Designing a nanobody against a HEPN domain protein

How does a small protein grip a helical surface crowded with arginines? These side chains are charged and well solvated, so covering them costs energy unless the binder replaces the water with suitable partners, yet their long stems also offer nonpolar surface. That is the problem posed by this site on a HEPN domain-containing protein from Longimicrobium sp. All the structures and binding outcomes that follow are computed, and none is measured.

Target sequence: MAFDPERWLDVAEICCSTIPGVSREALLRTALNRAYYAALLALKQRIEAVQGVGAVPAWRTHDAIKQAIRMGGDSFEEIRKDLETLRKAREQADYVLSTEDLQRDSVHLSVTRSRRLIRNRIKALPEAEFRRLRVPRG

Starting nanobody: EVQLVESGGGLVQPGGSLRLSCAASGGTISEDVMGWFRQAPGKEREFVAAIDPSDSTTAYADSVKGRFTISADNSKNTAYLQMNSLKPEDTAVYYCAKEDTDAKIDWGQGTLVTVSS

This is the structural model for those sequences.
Amino acid sequence: MAFDPERWLDVAEICCSTIPGVSREALLRTALNRAYYAALLALKQRIEAVQGVGAVPAWRTHDAIKQAIRMGGDSFEEIRKDLETLRKAREQADYVLSTEDLQRDSVHLSVTRSRRLIRNRIKALPEAEFRRLRVPRG
Amino acid sequence: EVQLVESGGGLVQPGGSLRLSCAASGGTISEDVMGWFRQAPGKEREFVAAIDPSDSTTAYADSVKGRFTISADNSKNTAYLQMNSLKPEDTAVYYCAKEDTDAKIDWGQGTLVTVSS
């Protein structure tokens, strides 16, 4: 049995709470990170379920999936939009150390976006759409 | 320019109900995530509820689950917060928020809810 990437959203939701002894900002940045990766890995899981384990190269997972769904046509349009929104929030959380640039309240909205993306778009899209994707090799 | 206008706040006794509205203009809500936040005096703003209007996916803070319901009406470009079984600790200024596809947040001006025993 493979790990279910949607479980990363359970972690993201916990990080939206206060945890004694842990920086509130670090938790919120972690929630944004997990919201993005949950969606990214849900896409990887769908692709590899039909194209085989290793079809998405581990060392370039972000880039390979982005390129594949860019070329996936209209069926992936809403997935591309949501994933890009999550990626932008994650990049701010991961790399921008200025506290003033972090929109802390957006974390809850981003986690909501990620759960919708996984449940209603990535998991709802027909298997054939993932089978036809061209995943770049290395 | 996106504008969010909240309405429906007021004074209510414990156990009562209120319905807040957040009307959006200058952009549609159907591709965004809508949320309600609140800020009590002397406290940080805290998350209350969120909805994705495109498919009605929702999220709630633990303190309001079972009592509050967020909804959206895409035809009216409006999000709602139905607040039931109100408690004094729900007293706060309630803010509507909208996250766009660039992860940018737009905020309303807030509407005061007072739950007074």
């Amino acid at each position: 049995m493979a790990f279910d990437p949607e479980r990363w959203l359970d972690v993201a939701e916990i990080c939206c709470s206060t945890i004694p002894g842990v920086s509130r900002e670090a938790l919120l940045r972690t929630a944004l990170n997990r919201a993005y990766y949950a969606a990214l890995l849900a896409l990887k899981q769908r692709i590899e379920a039909v194209q085989g384990v290793g079809a998405v190269p581990a060392w370039r997972t972000h880039d390979a999936i982005k390129q594949a769904i860019r070329m996936g046509g209209d069926s992936f349009e809403e997935i591309r939009k949501d994933l890009e929104t999550l990626r932008k929030a994650r990049e701010q959380a991961d790399y921008v150390l200025s506290t003033e640039d972090l929109q802390r309240d957006s974390v809850h909205l981003s986690v909501t976006r990620s759960r919708r993306l996984i449940r209603n778009r990535i998991k709802a899209l027909p298997e054939a759409e993932f089978r036809r994707l061209r995943v770049p090799r290395g | 320019e996106v504008q969010l206008v909240e309405s429906g706040g007021g004074l209510v006794q414990p156990g009562g109900s209120l319905r807040l509205s957040c009307a959006a203009s200058g952009g549609t809500i159907s591709e965004d995530v809508m949320g309600w936040f609140r800020q009590a005096p002397g406290k940080e703003r805290e998350f209350v509820a969120a909805i994705d209007p495109s498919d009605s996916t929702t999220a709630y803070a633990d303190s309001v689950k079972g009592r509050f319901t967020i909804s959206a009406d895409n035809s009216k470009n409006t999000a709602y917060l139905q607040m039931n079984s109100l408690k004094p600790e729900d007293t706060a200024v309630y803010y509507c928020a909208k996250e766009d596809t660039d992860a940018k947040i737009d905020w309303g001006q807030g509407t005061l809810v007072t739950v007074s025993s």

Residues are numbered sequentially along each chain, not by an antibody scheme. Every edit is in the binder, and each mutant is made from, and compared with, the best design so far, called the parent.

1. Q: What does Ser54Trp + Thr57Gly + Ala103Lys do? In CDR2, Ser54 hydrogen-bonds to target Arg116 and Arg121, while Thr57 lies against Arg116 and hydrogen-bonds to Asn120. In CDR3, Ala103 rests on target Ala89. A: This mutant is expected to be a much weaker binder, and the parent stays. No reliable bound structure emerges, so contacts cannot say whether added bulk, lost hydrogen bonds or the new charge is responsible.

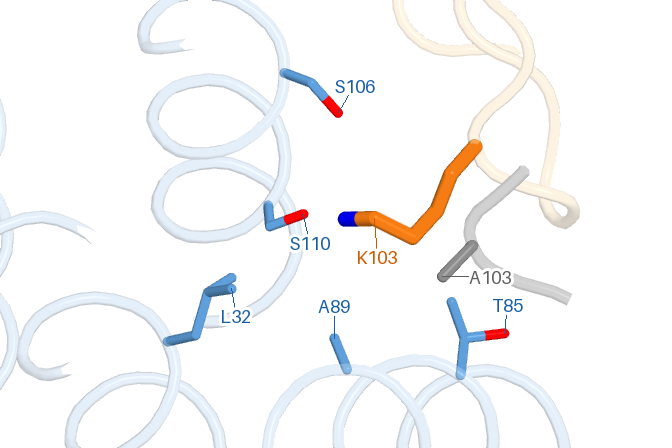
Ala103Lys is shown with the old side chain in gray, the new one in orange, and target residues including Thr85, Ala89 and Ser106 in blue. In every panel, a dashed line is a polar contact in that particular model; some don't hold up in repeat predictions, and the text doesn't count them.

2. Q: How does Ala97Leu + Glu99Asp fare in CDR3? Ala97 only grazes target Leu109. Glu99 leans on that leucine, hydrogen-bonds to target Ser110, and holds Arg113 by a salt bridge and a backbone hydrogen bond. A: A much weaker binder is expected, so neither edit is kept. The binding arrangement is uncertain. Aspartate may be too short to reach glutamate's partners, or leucine may crowd its surroundings.

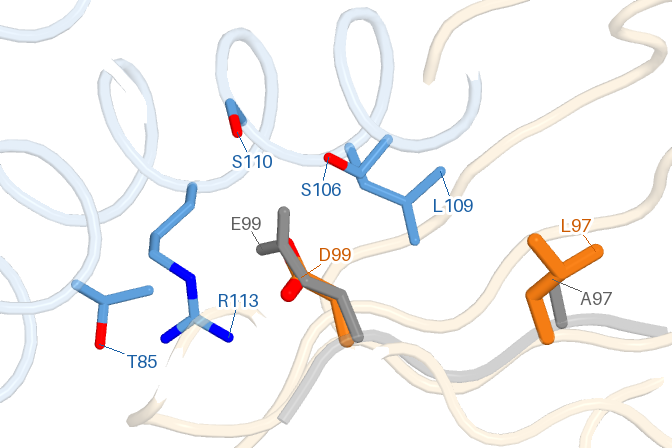
Ala97Leu + Glu99Asp is shown with target Leu109, Ser110 and Arg113.

3. Q: What follows from Ser54Lys + Glu99Tyr? It replaces the serine bonded to target Arg116 and Arg121, and the glutamate that meets Leu109, Ser110 and Arg113. A: The mutant is expected to be a much stronger binder and becomes the parent. Tyr99 spreads over target Ser106, Leu109 and Ser110, keeping the backbone bond to Arg113. Lys54 pairs with target Glu78, though it sits near the like charge of Arg121. Binder Ile105 gains contact with target Asp105 and Leu109, while binder Glu31 loses its salt bridge to Lys81. The broad ring may cover this helix well enough to outweigh glutamate's lost charge pair, but either edit could contribute.

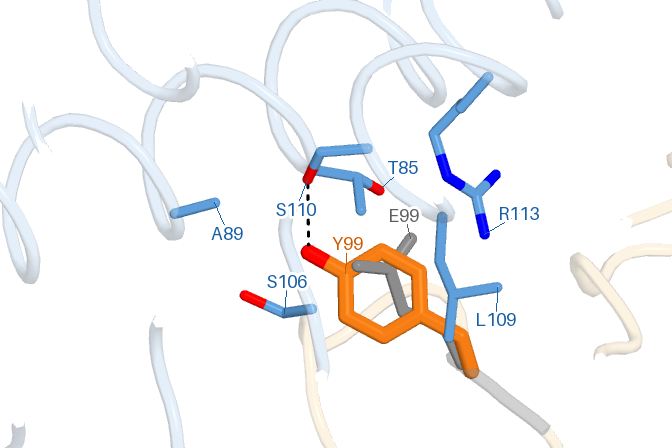
Glu99Tyr is shown with target Ser106, Leu109, Ser110 and Arg113.

4. Q: What about Thr57Glu + Ala103Gly + Ile105Leu? Thr57 now lies against target Arg115 and Arg116, Ala103 against Ala89, and Ile105 against Asp105, Ser106 and Leu109. A: A stronger binder is expected, and all three edits carry forward. Glu57 keeps the packing and adds a salt bridge to target Arg119. Gly103 only brushes target Thr85 and Gln103, and Leu105 settles on target Gln103 and Asp105. Binder Asp55 loses its hydrogen bond to Asn120, and binder Asp102 its salt bridge to Lys88. An acid among arginines is a plausible source of the gain, although this mutant does not isolate it.

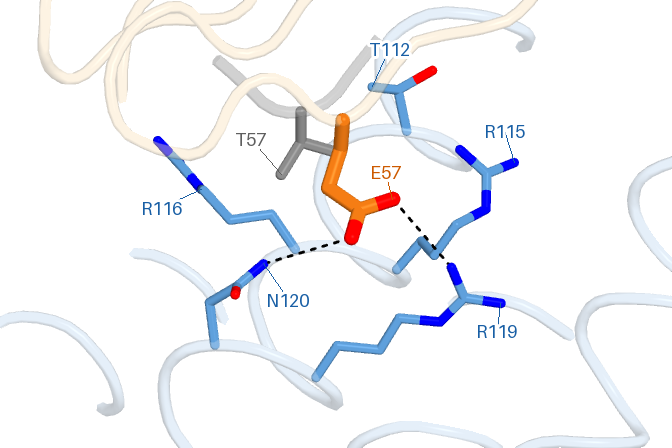
Thr57Glu is shown with target Arg115, Arg116, Arg119 and Asn120.

5. Q: What is the effect of Asp32Asn + Gly35Arg + Tyr99Thr? In CDR1, Asp32 has no lasting target contact and Gly35 just reaches target Leu109. Tyr99 covers target Ser106, Leu109, Ser110 and Arg113, with hydrogen bonds to the last two. A: The parent stays, as this is expected to be a much weaker binder. It cannot be placed on the target with confidence. Losing the ring could remove packing, and arginine may not fit where glycine sits.

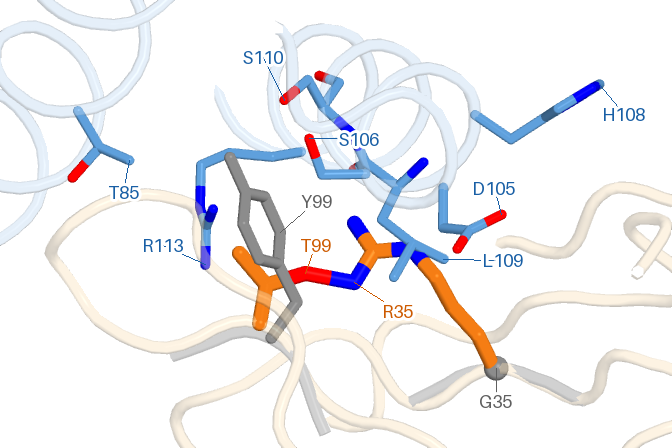
Gly35Arg + Tyr99Thr is overlaid on the parent's pose, with target Asp105, His108, Leu109 and Arg113.

6. Q: How does Val33Asp + Asp100Glu + Gly103Tyr compare? Val33, in CDR1, nestles against target Leu109, Thr112 and Arg113. Asp100 has a backbone hydrogen bond to that arginine, and Gly103 skims target Thr85 and Gln103. A: It is expected to be a much weaker binder and is dropped. Without a dependable bound structure, the cause is conjecture: a charge buried against leucine would be costly, and tyrosine might lack room in glycine's place.

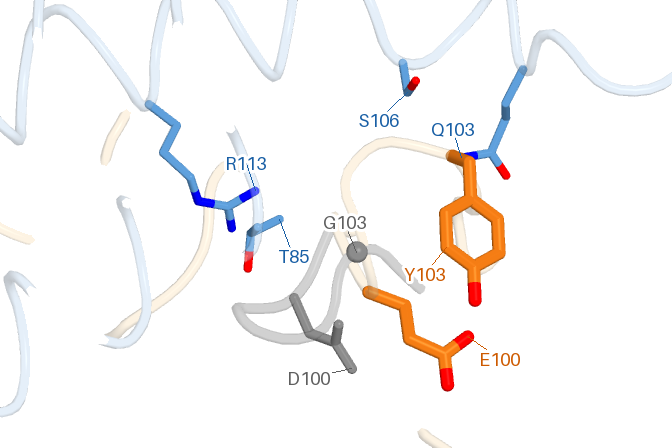
Asp100Glu + Gly103Tyr is overlaid on the parent's pose, with target Thr85, Gln103, Ser106 and Arg113.

7. Q: What does Glu31Ile do alone? This CDR1 glutamate sits near another acid, target Glu78. A: The mutant is expected to bind about as well as the parent, which stays. Ile31 removes the like-charge pairing and makes a backbone hydrogen bond to target Arg116. The repulsion may be mild to begin with, perhaps because water screens it.

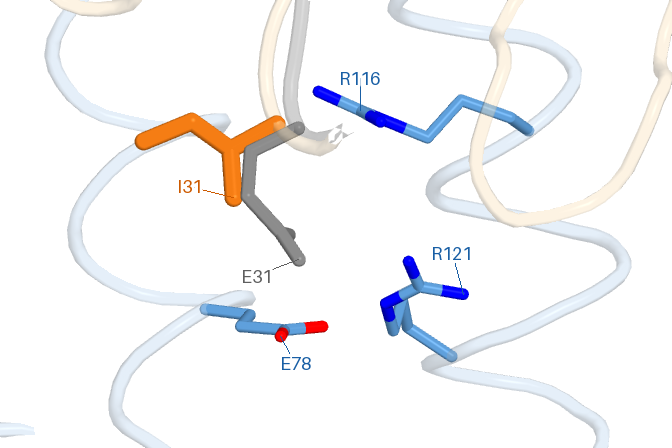
Glu31Ile is shown with target Glu78, Arg116 and Arg121.

8. Q: What happens with Lys54Leu? Lys54 forms a salt bridge with target Glu78 but lies close to Arg121. A: Predicted binding is essentially unchanged, and lysine is retained. Leu54 makes only glancing contact with target Arg116 and Arg121, and binder Gly103 gains a backbone hydrogen bond to target Gln103. Losing an attraction and a repulsion together may cancel out. The result also suggests that Tyr99 supplies most of the gain in mutant 3.

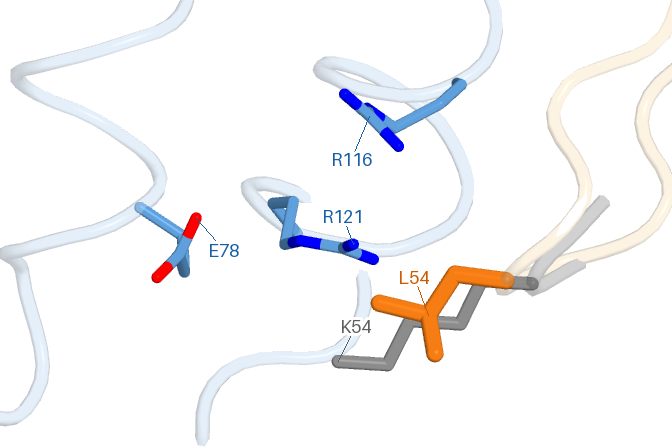
Lys54Leu is shown with target Glu78, Arg116 and Arg121.

9. Q: Where does Tyr99Ser + Asp100Tyr + Asp102Ala lead? Tyr99 lies along the target helix from Ser106 to Arg113, Asp100 has its backbone bond to Arg113, and Asp102 grazes target Thr85. A: A much weaker binder is expected, and the edits are discarded. Ser99 scarcely reaches target Leu109 and Arg113, Tyr100 finds no steady partner, and binder Thr101 loses its backbone bond to Thr85. Ala102 does pack against target Lys88 and Ala89, and binder Glu31 and Glu44 gain salt bridges, while binder Asp52 nears the like charge of target Asp82. The scattered gains probably cannot replace the ring's packing and the lost backbone bonds.

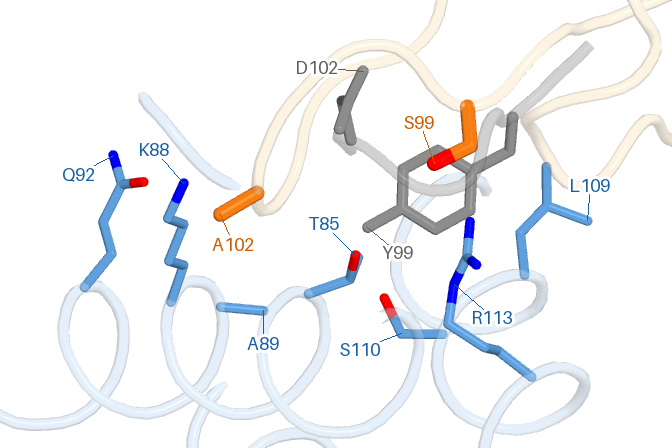
Tyr99Ser + Asp102Ala is shown with target Lys88, Ala89, Leu109 and Arg113.

10. Q: What comes of Lys54Ser + Glu57Thr + Leu105Ile, which restores three starting residues? Lys54 pairs with target Glu78, Glu57 lies on target Arg115 and Arg116 and pairs with Arg119, and Leu105 touches target Gln103 and Asp105. A: This is expected to be a much weaker binder, so the parent stands. Ser54 hydrogen-bonds to target Arg116 and Ile105 contacts target Asp105 and Ser106, but Thr57 hardly engages anything. Since position 54 tolerates leucine, the loss of Glu57's contacts is a likely cause, though the other edits may share the blame.

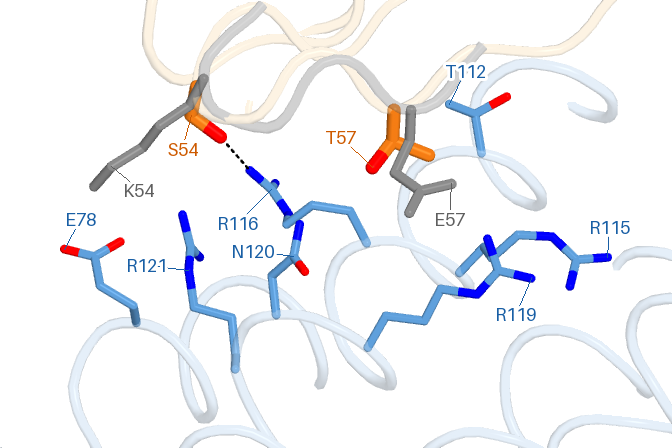
Lys54Ser + Glu57Thr is shown with target Glu78, Arg116, Arg119 and Arg121.

11. Q: How does Ala50Met fare? Ala50, in CDR2, sits against target Thr112. A: The single edit is expected to make a much weaker binder and is not kept. No trustworthy bound arrangement is found. Alanine's methyl group already meets the helix, so methionine probably has too little space.

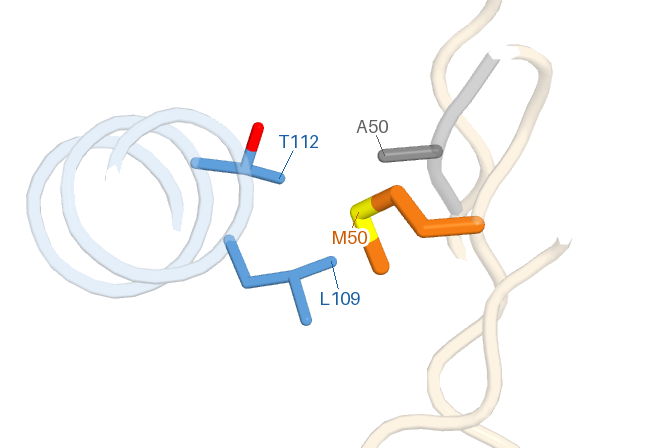
Ala50Met is shown with target Leu109 and Thr112.

12. Q: What does Pro53Thr do? This CDR2 proline has no steady contact with the target. A: The mutant is expected to be a stronger binder and becomes the parent. Thr53 has no steady contact either, but its neighbor Lys54 gains a salt bridge to target Asp82 and packs against Arg116, trading the nearby like charge of Arg121 for that of Arg116. Binder Glu31 is no longer close to target Glu78. The effect appears indirect: proline restricts the backbone, and replacing it may let the loop settle more favorably.

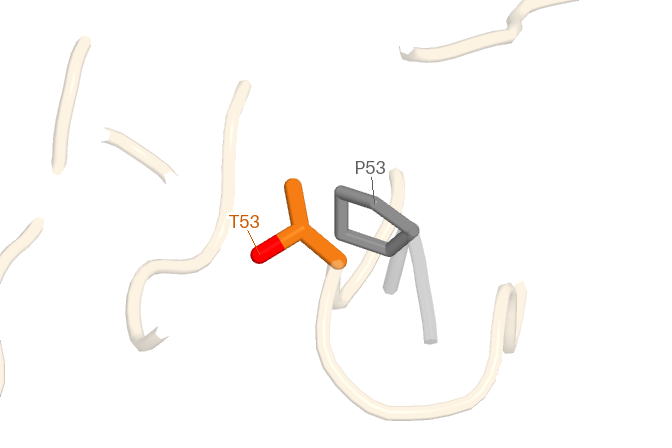
Pro53Thr is shown with no target residue close enough to be drawn.

13. Q: What is the effect of Glu57Asp? Glu57 runs along target Arg115 and Arg116 and forms a salt bridge with Arg119. A: A weaker binder is expected, so glutamate stays. Asp57 still touches target Arg116 and hydrogen-bonds to Asn120, but the Arg115 packing and the Arg119 bridge are gone. The charge is the same and the side chain one methylene shorter, which suggests that reach matters here.

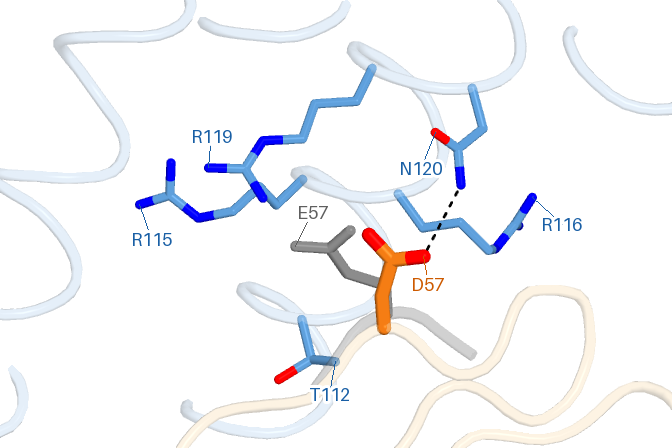
Glu57Asp is shown with target Arg115, Arg116, Arg119 and Asn120.

14. Q: What about Glu57Thr + Tyr99Glu? Glu57 engages target Arg115, Arg116 and Arg119, and Tyr99 covers target Ser106, Leu109, Ser110 and Arg113. A: The pair is expected to give a much weaker binder and is set aside. Thr57 meets target Arg116 and Asn120 but misses Arg119. Glu99 keeps the Leu109 contact and Ser110 hydrogen bond and forms a salt bridge with Arg113, yet covers less of the target helix. Binder Asp55 trades salt bridges with Arg116 and Arg121 for a hydrogen bond to Asn120, and binder Gly103 loses a backbone bond. One new charge pair seems unable to repay these losses.

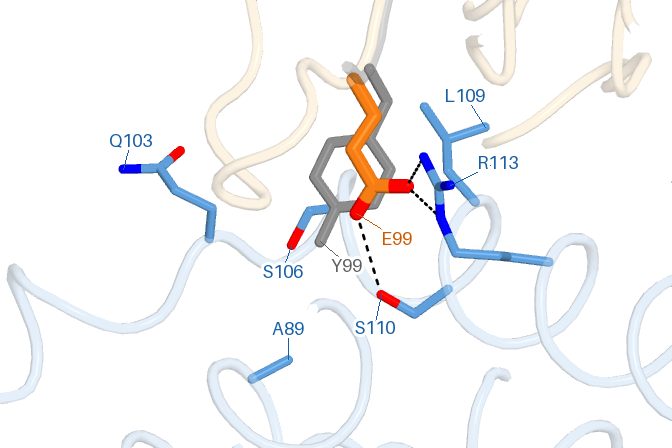
Tyr99Glu is shown with target Ser106, Leu109, Ser110 and Arg113.

15. Q: How does Glu31Arg + Glu57Thr + Leu105Thr compare? In this parent, Glu31 pairs with target Lys81, Glu57 meets the same three arginines, and Leu105 rests on target Asp105 and Ser106. A: It is expected to be a much weaker binder, and the parent stays. Arg31 pairs with target Glu78 and makes a backbone bond to Arg113, but both threonines only skim the target. Binder Lys54 and Asp55 lose their salt bridges to Asp82 and Arg116, respectively. Shorter side chains probably loosen both CDR2 and CDR3, though the three effects cannot be separated.

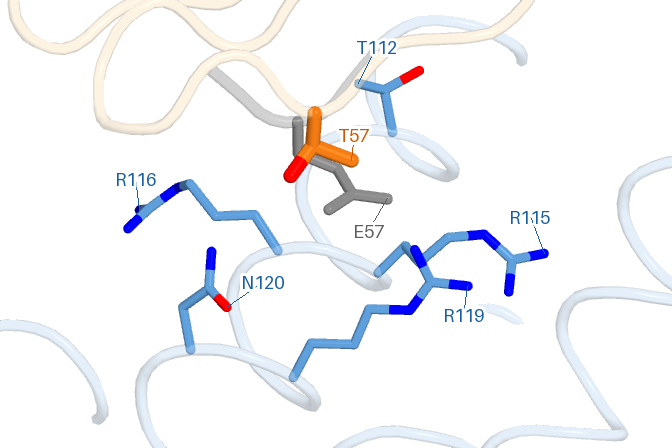
Glu57Thr is shown with target Thr112, Arg116, Arg119 and Asn120.

The best design is mutant 12, which carries Pro53Thr + Ser54Lys + Thr57Glu + Glu99Tyr + Ala103Gly + Ile105Leu. It is expected to be a much stronger binder than the starting nanobody, and its interface is predicted with confidence.

Final sequence: EVQLVESGGGLVQPGGSLRLSCAASGGTISEDVMGWFRQAPGKEREFVAAIDTKDSETAYADSVKGRFTISADNSKNTAYLQMNSLKPEDTAVYYCAKYDTDGKLDWGQGTLVTVSS

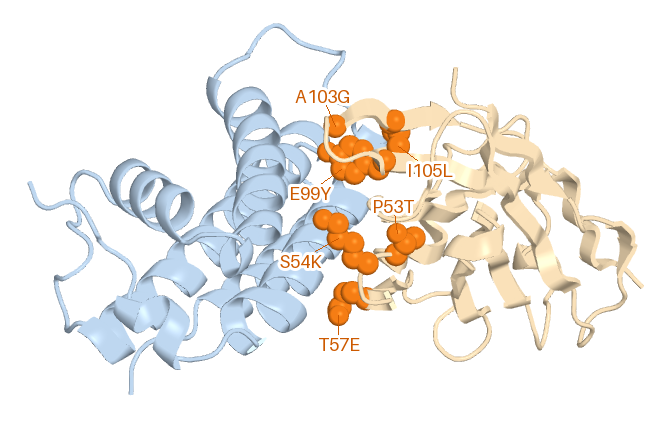
The final complex is shown with the target in pale blue, the binder in pale orange, and side chains that differ from the start as orange spheres.

What, then, does this target want? The predictions favor a broad aromatic side chain at binder position 99, where tyrosine covers target Ser106, Leu109, Ser110 and Arg113. At position 57 they favor glutamate, an acid long enough to reach target Arg119, while binder Asp52 and Asp55 pair with Arg116, and Asp55 also with Arg121. Small side chains, Val33 and Ala50, fit against target Thr112. Framework Phe37, Arg45, Phe47 and Trp107, all untested, surround target Asp105, His108 and Leu109, with binder Leu105 alongside. Threonine is favored over proline at binder position 53, apparently through loop shape, and positions 31 and 54 each tolerate a nonpolar replacement.

The predictions argue most directly against bulk at binder position 50 and a shorter side chain at 57. On the less certain evidence of combined edits, they also discourage removing the ring at 99, placing a charge at 33 or 35, and putting a large residue at 103. Extra salt bridges are not enough in these models: the favored designs pair their acids with the target's arginines while keeping close packing along the helix.